The starting design was an antibody Fv that sat against a DUF2513 domain-containing protein from Pseudomonas mainly through its heavy chain, with CDR-H3 lying across helices and a neighbouring loop. Every statement about structure or binding here comes from computation, not experiment.

Target: MKRCLHFSAALLIYLEDTLDPLGADSYDLLNYFSDQLNAEEENEQALLQDRLSYHLAILEGAALIRGQTQEGDESLYYTLTWAGHDYLDAHRSDAPRSYAGLL

Starting design: VH: EVQLVESGGGVVQPGGSLRLSCVASGFTFSRLNINWVRQAPGKGLEWVAFVSYDGDQKYYAESVRGRFTISRDDSKNTVFLQMDSLRPEDTAIYYCAKGVFQFLLGGAVYWLSHWGQGTLVTVSS VL: QSALTQPASVSGSPGQSITISCTGTSSEIENNRSISWYRQHPGEAPKAIIFDVSKRLSGISNRFSGSKFGNTASLTISGLQAEDEADYYCAAYAFKEHYLFGGGTKVTVL

Predicted complex (target, then binder):
């Protein structure tokens, strides 16, 4: 799977806009992008879940985001790192104007 | 650690109502996606309802749609199941269970990580 | 929407391996990662033992393993012990849809 800069920017913007200091959990991300991309069919869901999983992994590997669990809660919560904020500040023009076609 | 404790079960006549509570404890900043799952005497598990941690998403099994209402009060770390128009087939132990989502390479996974001990609802004449 | 199909009971002798099947549609099983297994001892609440088809929860013995082939998920218990005597349920989840359980399998240790 190839890195998509538009999808990466959309993810980083969503995390920036998340007000909860814990960040966004996996349910939040899947729910949001499912609605934005209108991913209702089984094959669209599978494709979206693959794209989210891939981009979260490479963004975390690049130290732009951090995934954490809490004691007693196996849910993953994602936040921007300082480097993630710096990246987004420099690359906001990669953000999609519309989410149509990002799958 | 997350602990879930159900209450509000009891005996009620057909057509009656009960309100179940699920109190979550043992955490400070956990966000809880909560499911209700029931088990009729001598039967298997049946999913009943879901509410997301922010209350925006609610789903119901077809067998209870229009009769049951799930809600939450985050100030009390409590999820409610309002059960109206109860029928004998609603007789069961009702469990609340915490849902977990994770993104793993190749997709998201979901399971019910923590369960309460259940509360018994008996609907009989 | 129907339950996932499990055998009503499976039995084995101490030390043997047993396998519990869980069969559904392609959307419920074959094309679904959110397959989990729950163990319920008599009089107790269910407890998660396997998630993501094959991953054990913390504290679950490596005698428990999960797998999937086609429309069938399987739970295998090796080195069967008396404490494994319980009811076992598979479950499948579809995002924004129902959480679907199997009918349950009673495991008896002879």
């Amino acid at each position: 799977m190839k890195r998509c800069l538009h999808f990466s920017a959309a993810l980083l913007i969503y995390l920036e806009d998340t007000l909860d200091p814990l960040g966004a959990d996996s349910y939040d991300l899947l729910n949001y992008f499912s609605d934005q991309l209108n991913a209702e069919e089984e094959n669209e869901q599978a494709l979206l879940q693959d794209r989210l999983s891939y981009h979260l992994a490479i963004l975390e590997g690049a130290a732009l985001i951090r995934g954490q669990t809490q004691e007693g809660d196996e849910s993953l919560y994602y936040t921007l790192t300082w480097a993630g904020h710096d990246y987004l500040d420099a690359h906001r023009s990669d953000a999609p104007r519309s989410y149509a076609g990002l799958l | 650690e997350v602990q879930l404790v159900e209450s509000g079960g009891g005996v009620v006549q057909p057509g009656g109502s009960l309100r179940l509570s699920c109190v979550a404890s043992g955490f400070t900043f956990s966000r809880l996606n909560i499911n209700w799952v029931r088990q009729a005497p001598g039967k298997g598990l049946e999913w009943v309802a879901f509410v997301s941690y922010d209350g925006d998403q609610k789903y119901y099994a077809e067998s209870v749609r229009g009769r049951f209402t799930i809600s939450r009060d985050d100030s009390k770390n409590t999820v409610f199941l309002q059960m109206d128009s109860l029928r004998p087939e609603d007789t069961a132990i009702y469990y609340c269970a915490k849902g977990v989502f994770q993104f793993l390479l190749g997709g998201a996974v979901y399971w019910l990580s923590h369960w309460g001990q259940g509360t018994l609802v008996t609907v009989s004449s | 929407q129907s339950a996932l199909t499990q055998p009503a009971s499976v039995s084995g002798s101490p030390g043997q391996s047993i396998t519990i099947s869980c069969t559904g549609t392609s959307s419920e099983i074959e094309n679904n990662r959110s397959i989990s297994w729950y163990r319920q001892h008599p009089g107790e609440a269910p407890k998660a033992i396997i998630f993501d088809v094959s991953k054990r929860l913390s504290g679950i013995s490596n005698r428990f393993s999960g797998s999937k082939f086609g429309n069938t998920a399987s739970l295998t218990i090796s080195g069967l012990q008396a404490e494994d005597e319980a009811d076992y349920y598979c479950a499948a989840y579809a995002f924004k849809e129902h959480y679907l359980f199997g009918g349950g399998t009673k495991v008896t240790v002879l």

With each chain numbered sequentially, heavy-chain F101 and F103 covered a target patch comprising S26, Y27, L30, L52, S53 and L56. Heavy-chain R31 formed salt bridges with target D20 and D28, as did heavy-chain K98 with target D73. Light-chain F95 rested on target Q45.

The first design, heavy-chain Y53R+Y110D, was predicted to be strongly beneficial and became the baseline. The tyrosine at 53 had hydrogen-bonded to target D28; arginine formed salt bridges with target D25 and D28 and lay against Y27. Heavy-chain position 110 had no stable contact before or after. Charge pairing seemed the likely explanation, although the swaps were not separated.

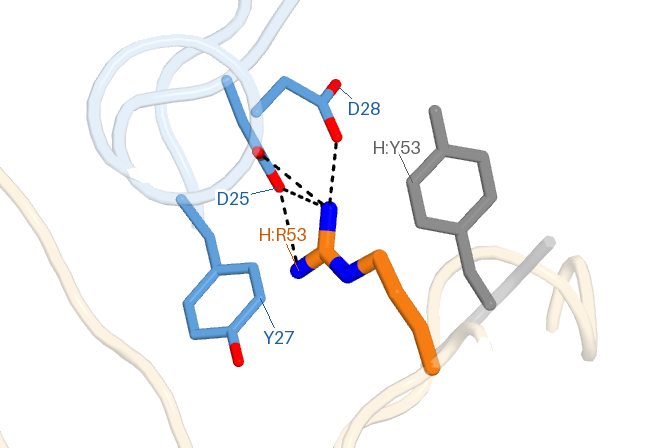
Heavy-chain Y53R beside target D25, Y27 and D28, with the old side chain gray, the new one orange and target residues blue. Each close-up shows one of several predicted models, with close polar atoms joined by dashes; the description keeps to bonds found in a majority of the models.

The predicted effect of heavy-chain R53L+L104R+S113L on affinity was severely detrimental. Leucine could not replace the arginine's salt bridges to target D25 and D28, but the complex could not be placed reliably, so the cause remained uncertain.

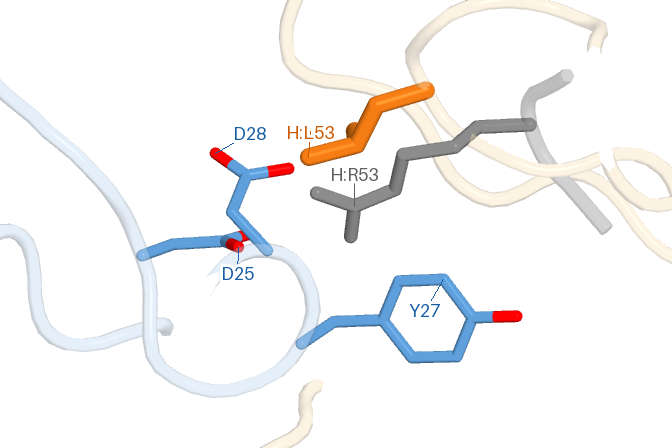
Heavy-chain R53L with target D25, Y27 and D28.

Heavy-chain R31L+S52A+S113N was expected to bind more weakly than the baseline. Leucine touched target L22 and Y77 but surrendered the bridges to D20 and D28, while alanine lost the serine's contact with target Y27. The asparagine's new hydrogen bond to target E74 apparently did not compensate.

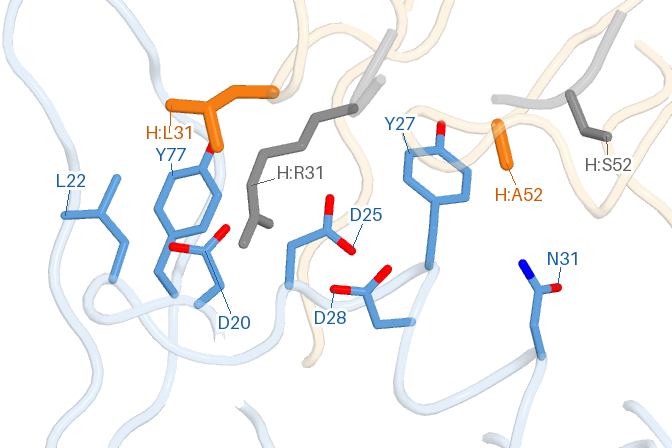
Heavy-chain R31L+S52A with target D20, L22, Y27, D28 and Y77.

For modelled binding, heavy-chain S52G+K98Y was harmful. Glycine only grazed target Y27, and tyrosine exchanged the lysine's salt bridge to target D73 for hydrogen bonds to D73 and S75. Either the lost charge or the thinner packing could have been responsible.

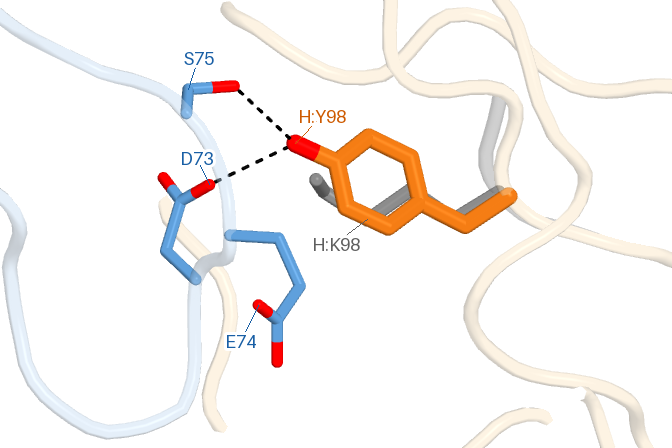
Heavy-chain K98Y with target D73, E74 and S75.

After heavy-chain R31Q, predicted binding was reduced. Arginine had bridged target D20 and D28, bonded to the G23 backbone and leaned on Y77. Glutamine held none of these, and the antibody shifted. This lone swap suggested that the acidic patch needed arginine's charge and reach, beyond mere polarity.

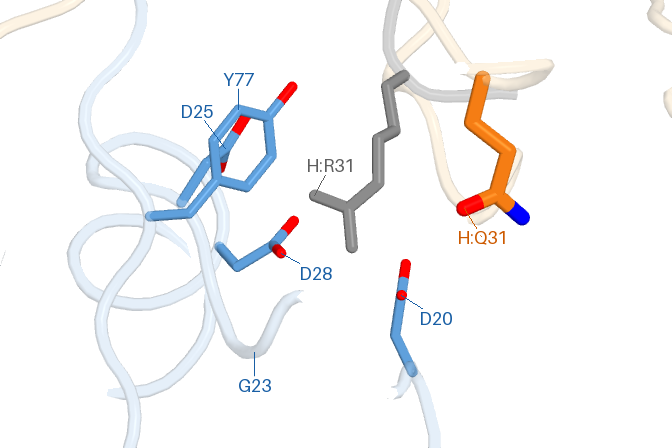
Heavy-chain R31Q with target D20, G23, D25, D28 and Y77.

Computed binding strength for heavy-chain R53Y+F101L+L104G was lower than for the baseline. Tyrosine offered target D28 a hydrogen bond where arginine had made two salt bridges. Leucine kept the ring's contacts with target S26, Y27 and L30 but not Q49, and glycine made a backbone hydrogen bond to target S53. Lost charge and a floppier loop were both plausible costs.

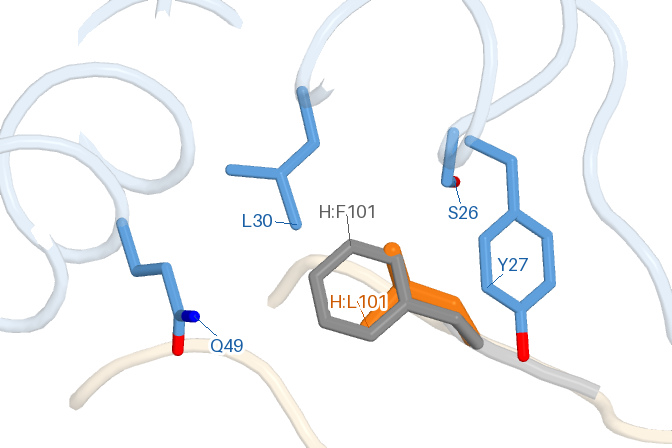
Heavy-chain F101L with target S26, Y27, L30 and Q49.

Heavy-chain R53Y+F101L with light-chain N31D was assessed next; the predicted change was inconsequential, and the baseline stayed. The arginine's bridges disappeared again, the leucine's backbone bonded to target S26 and Y27, and the light-chain aspartate made no lasting contact. Comparison with the previous design suggested that keeping heavy-chain L104 helped, though the light-chain swap also differed.

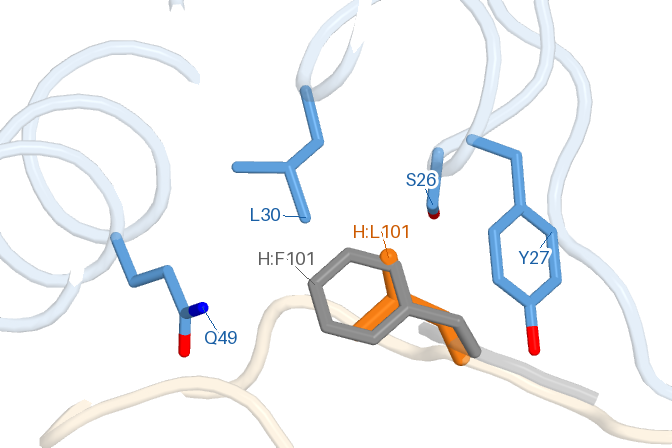
Heavy-chain F101L beside target S26, Y27, L30 and Q49.

The modelled effect of heavy-chain Q102E+A108L+S113R on affinity was strongly detrimental. The contacts hardly explained it: glutamate kept the bond to the target's L76 backbone, leucine settled onto target Q49, and arginine gained a salt bridge to target E74. Negative charge near an acidic loop, or crowding at heavy-chain 108, may have contributed.

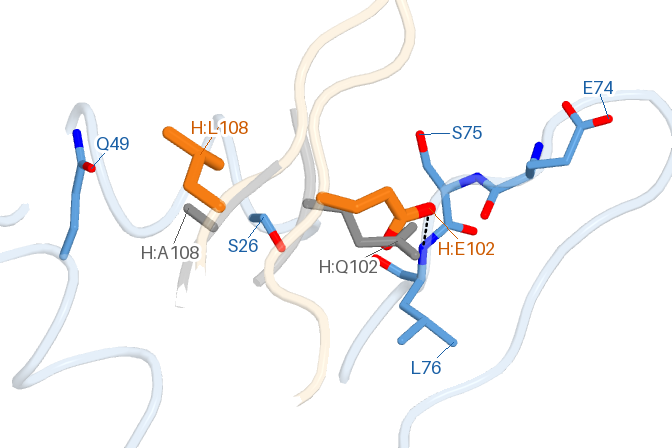
Heavy-chain Q102E+A108L with target Q49, E74, S75 and L76.

Heavy-chain R31F+G107L was expected to bind far more weakly than the baseline. Phenylalanine lost all the arginine's contacts, while leucine merely brushed target Q49 and D50 where glycine had brushed S53. The antibody moved, with heavy-chain R53 picking up target D20. Again, removing the CDR-H1 arginine seemed to loosen an anchor.

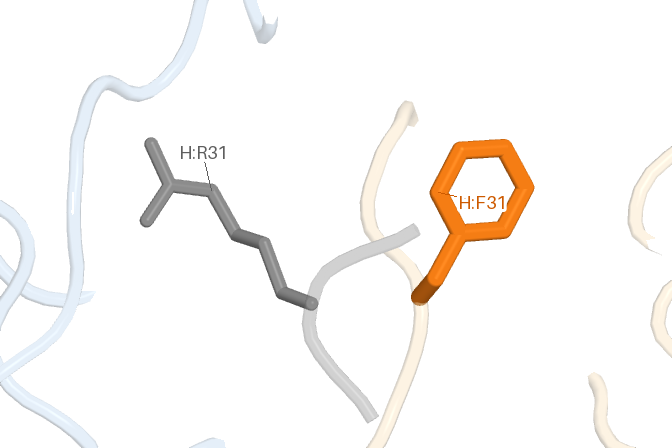
Heavy-chain R31F, with the old binder overlaid on the new pose and no target residue near enough to draw.

For predicted binding, heavy-chain F101L alone was beneficial, and it joined the baseline. Leucine gave up target Q49 but retained S26, Y27 and L30, adding a backbone hydrogen bond to S26. Heavy-chain N33 gained a bond to target D25, though heavy-chain R31 lost its bridge to target D28. The smaller side chain perhaps seated the loop better, a benefit that its earlier companion swaps had probably masked.

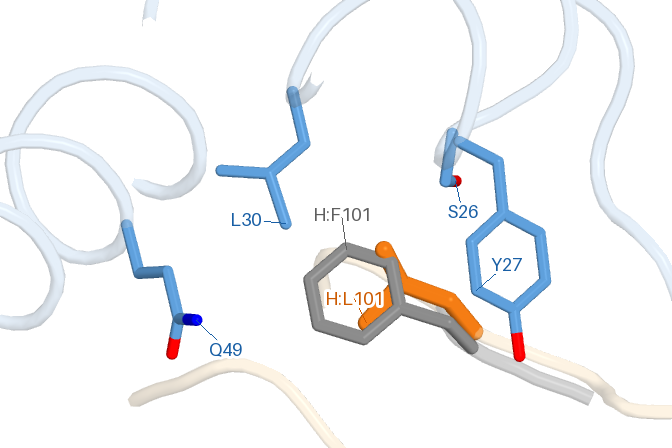
Heavy-chain F101L among target S26, Y27, L30 and Q49.

After heavy-chain F27I with light-chain F95L, computed binding was essentially unchanged, and neither was kept. Isoleucine reached target D73, where phenylalanine had held no steady contact, and leucine preserved the packing against target E42 and Q45. Heavy-chain R31 lost its bridge to target D20. Neither ring appeared essential.

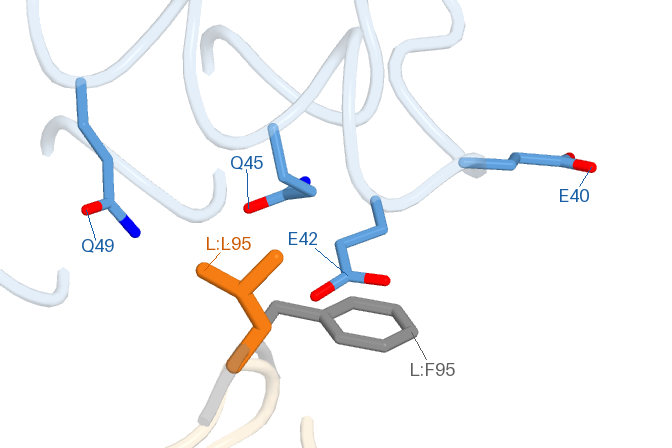
Light-chain F95L with target E40, E42, Q45 and Q49.

Predicted binding strength for heavy-chain F27E+L104V seemed level with the baseline, which was retained. Glutamate brought a like charge up to target D73, while valine turned a glancing contact with target S53 into a backbone hydrogen bond. These effects may have cancelled, or both may have been small.

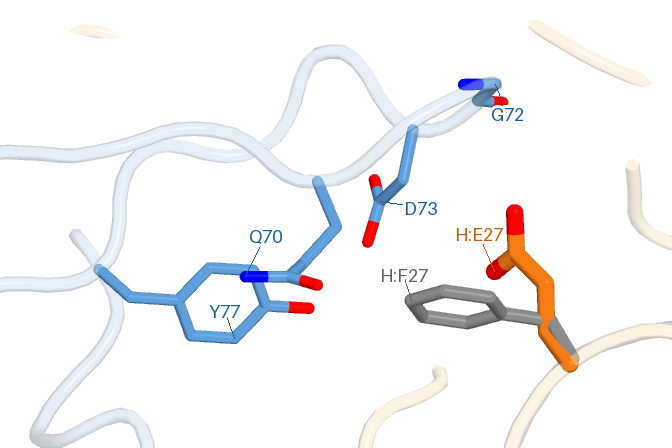
Heavy-chain F27E with target Q70, G72, D73 and Y77.

The computed verdict on heavy-chain N33H was strongly detrimental. Histidine kept the asparagine's hydrogen bond to target D25 and its contact with Y27, but also pressed against D25. Meanwhile heavy-chain R53 lost its salt bridge to target D25 and its bond to the G23 backbone. The bulkier ring probably displaced a more valuable neighbour.

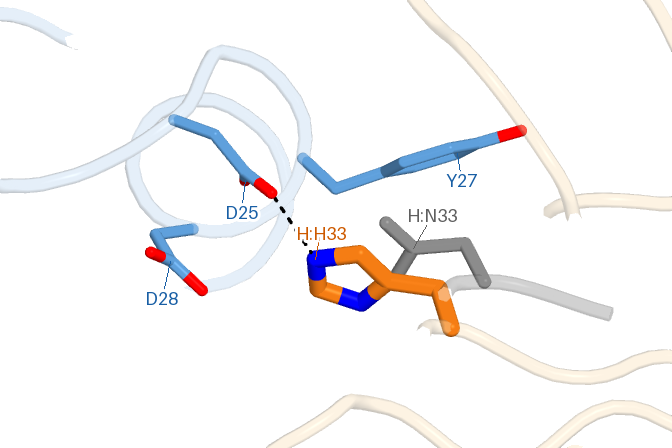
Heavy-chain N33H with target D25, Y27 and D28.

The predicted effect on affinity of heavy-chain G99Q+D110F with light-chain E97D was beneficial, and all three entered the baseline. Glutamine hydrogen-bonded to target Y27, which glycine had only skimmed. Phenylalanine replaced an aspartate's hydrogen bond to that tyrosine with packing against it and target Q49, while the shortened light-chain residue withdrew from it. Heavy-chain R31 also gained bridges to target D25 and D28. A better enclosure of the tyrosine was a reasonable explanation, but no single swap could be credited.

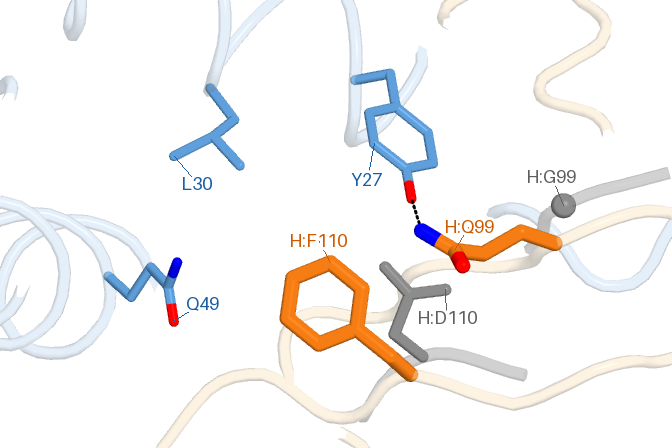
Heavy-chain G99Q+D110F with target Y27, L30 and Q49.

Heavy-chain Q102S+G107Q was expected to bind much more weakly than this baseline. Serine, presumably too short, lost the glutamine's bond to the target's E74 backbone and most of its contact with L76. Replacing the glycine cost a backbone hydrogen bond to target S53, perhaps because the loop had little room there.

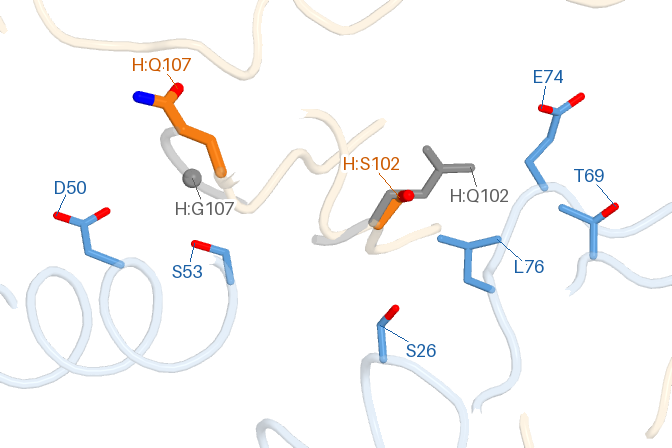
Heavy-chain Q102S+G107Q with target S26, S53, E74 and L76.

For modelled binding, heavy-chain R31H+A108I was very harmful. Histidine, shorter and mostly neutral, lost the bridges to target D20, D25 and D28. Isoleucine still touched target Q49 but lacked the alanine's backbone bond to S53, and heavy-chain Q99 and F110 lost their hold on target Y27. Either swap could have contributed.

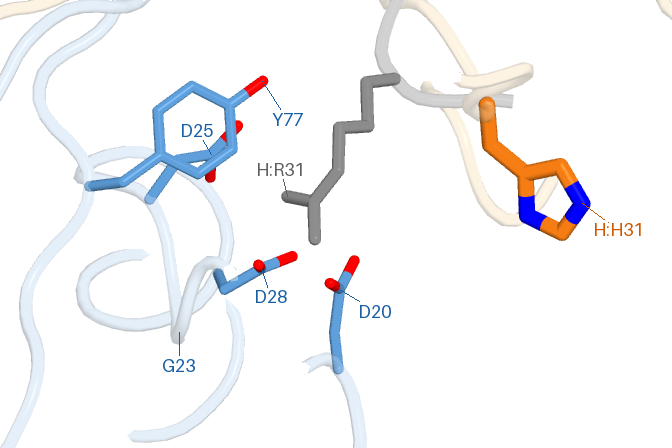
Heavy-chain R31H with target D20, G23, D25, D28 and Y77.

The best design therefore carried heavy-chain Y53R+G99Q+F101L+Y110F and light-chain E97D. It was predicted to bind far better than the start, with a confidently modelled interface.

Final design: VH: EVQLVESGGGVVQPGGSLRLSCVASGFTFSRLNINWVRQAPGKGLEWVAFVSRDGDQKYYAESVRGRFTISRDDSKNTVFLQMDSLRPEDTAIYYCAKQVLQFLLGGAVFWLSHWGQGTLVTVSS VL: QSALTQPASVSGSPGQSITISCTGTSSEIENNRSISWYRQHPGEAPKAIIFDVSKRLSGISNRFSGSKFGNTASLTISGLQAEDEADYYCAAYAFKDHYLFGGGTKVTVL

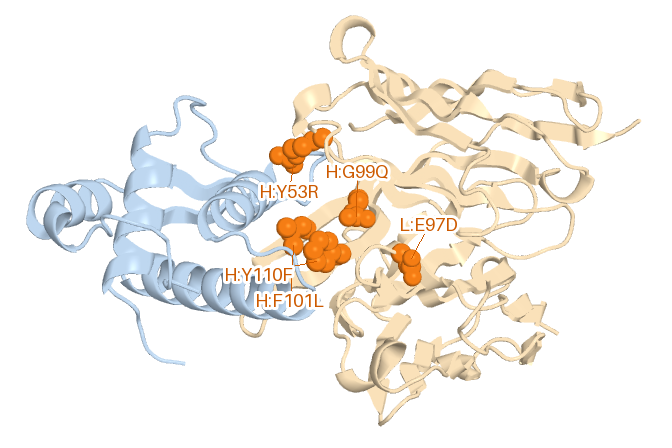
The final complex, with the target pale blue, the binder pale orange and side chains that differ from the start as orange spheres.

The predictions favored long, positively charged side chains facing the target's acids: arginines at heavy-chain 31 and 53 for the target's D20, D25 and D28 cluster, and lysine at heavy-chain 98 for target D73. Around target Y27, L30 and Q49, they favored hydrophobic cover from heavy-chain L101, F103 and F110, with a hydrogen bond from heavy-chain Q99, although only the leucine's benefit was isolated. They also favored keeping heavy-chain Q102 against the target's E74 to L76 loop, and small residues at heavy-chain 107 and 108, whose backbones met target S53. Heavy-chain 27 and light-chain 95 appeared tolerant. The things to avoid were removing those positive charges, crowding heavy-chain R53 from position 33, and probably adding bulk where CDR-H3's backbone approached the target helix.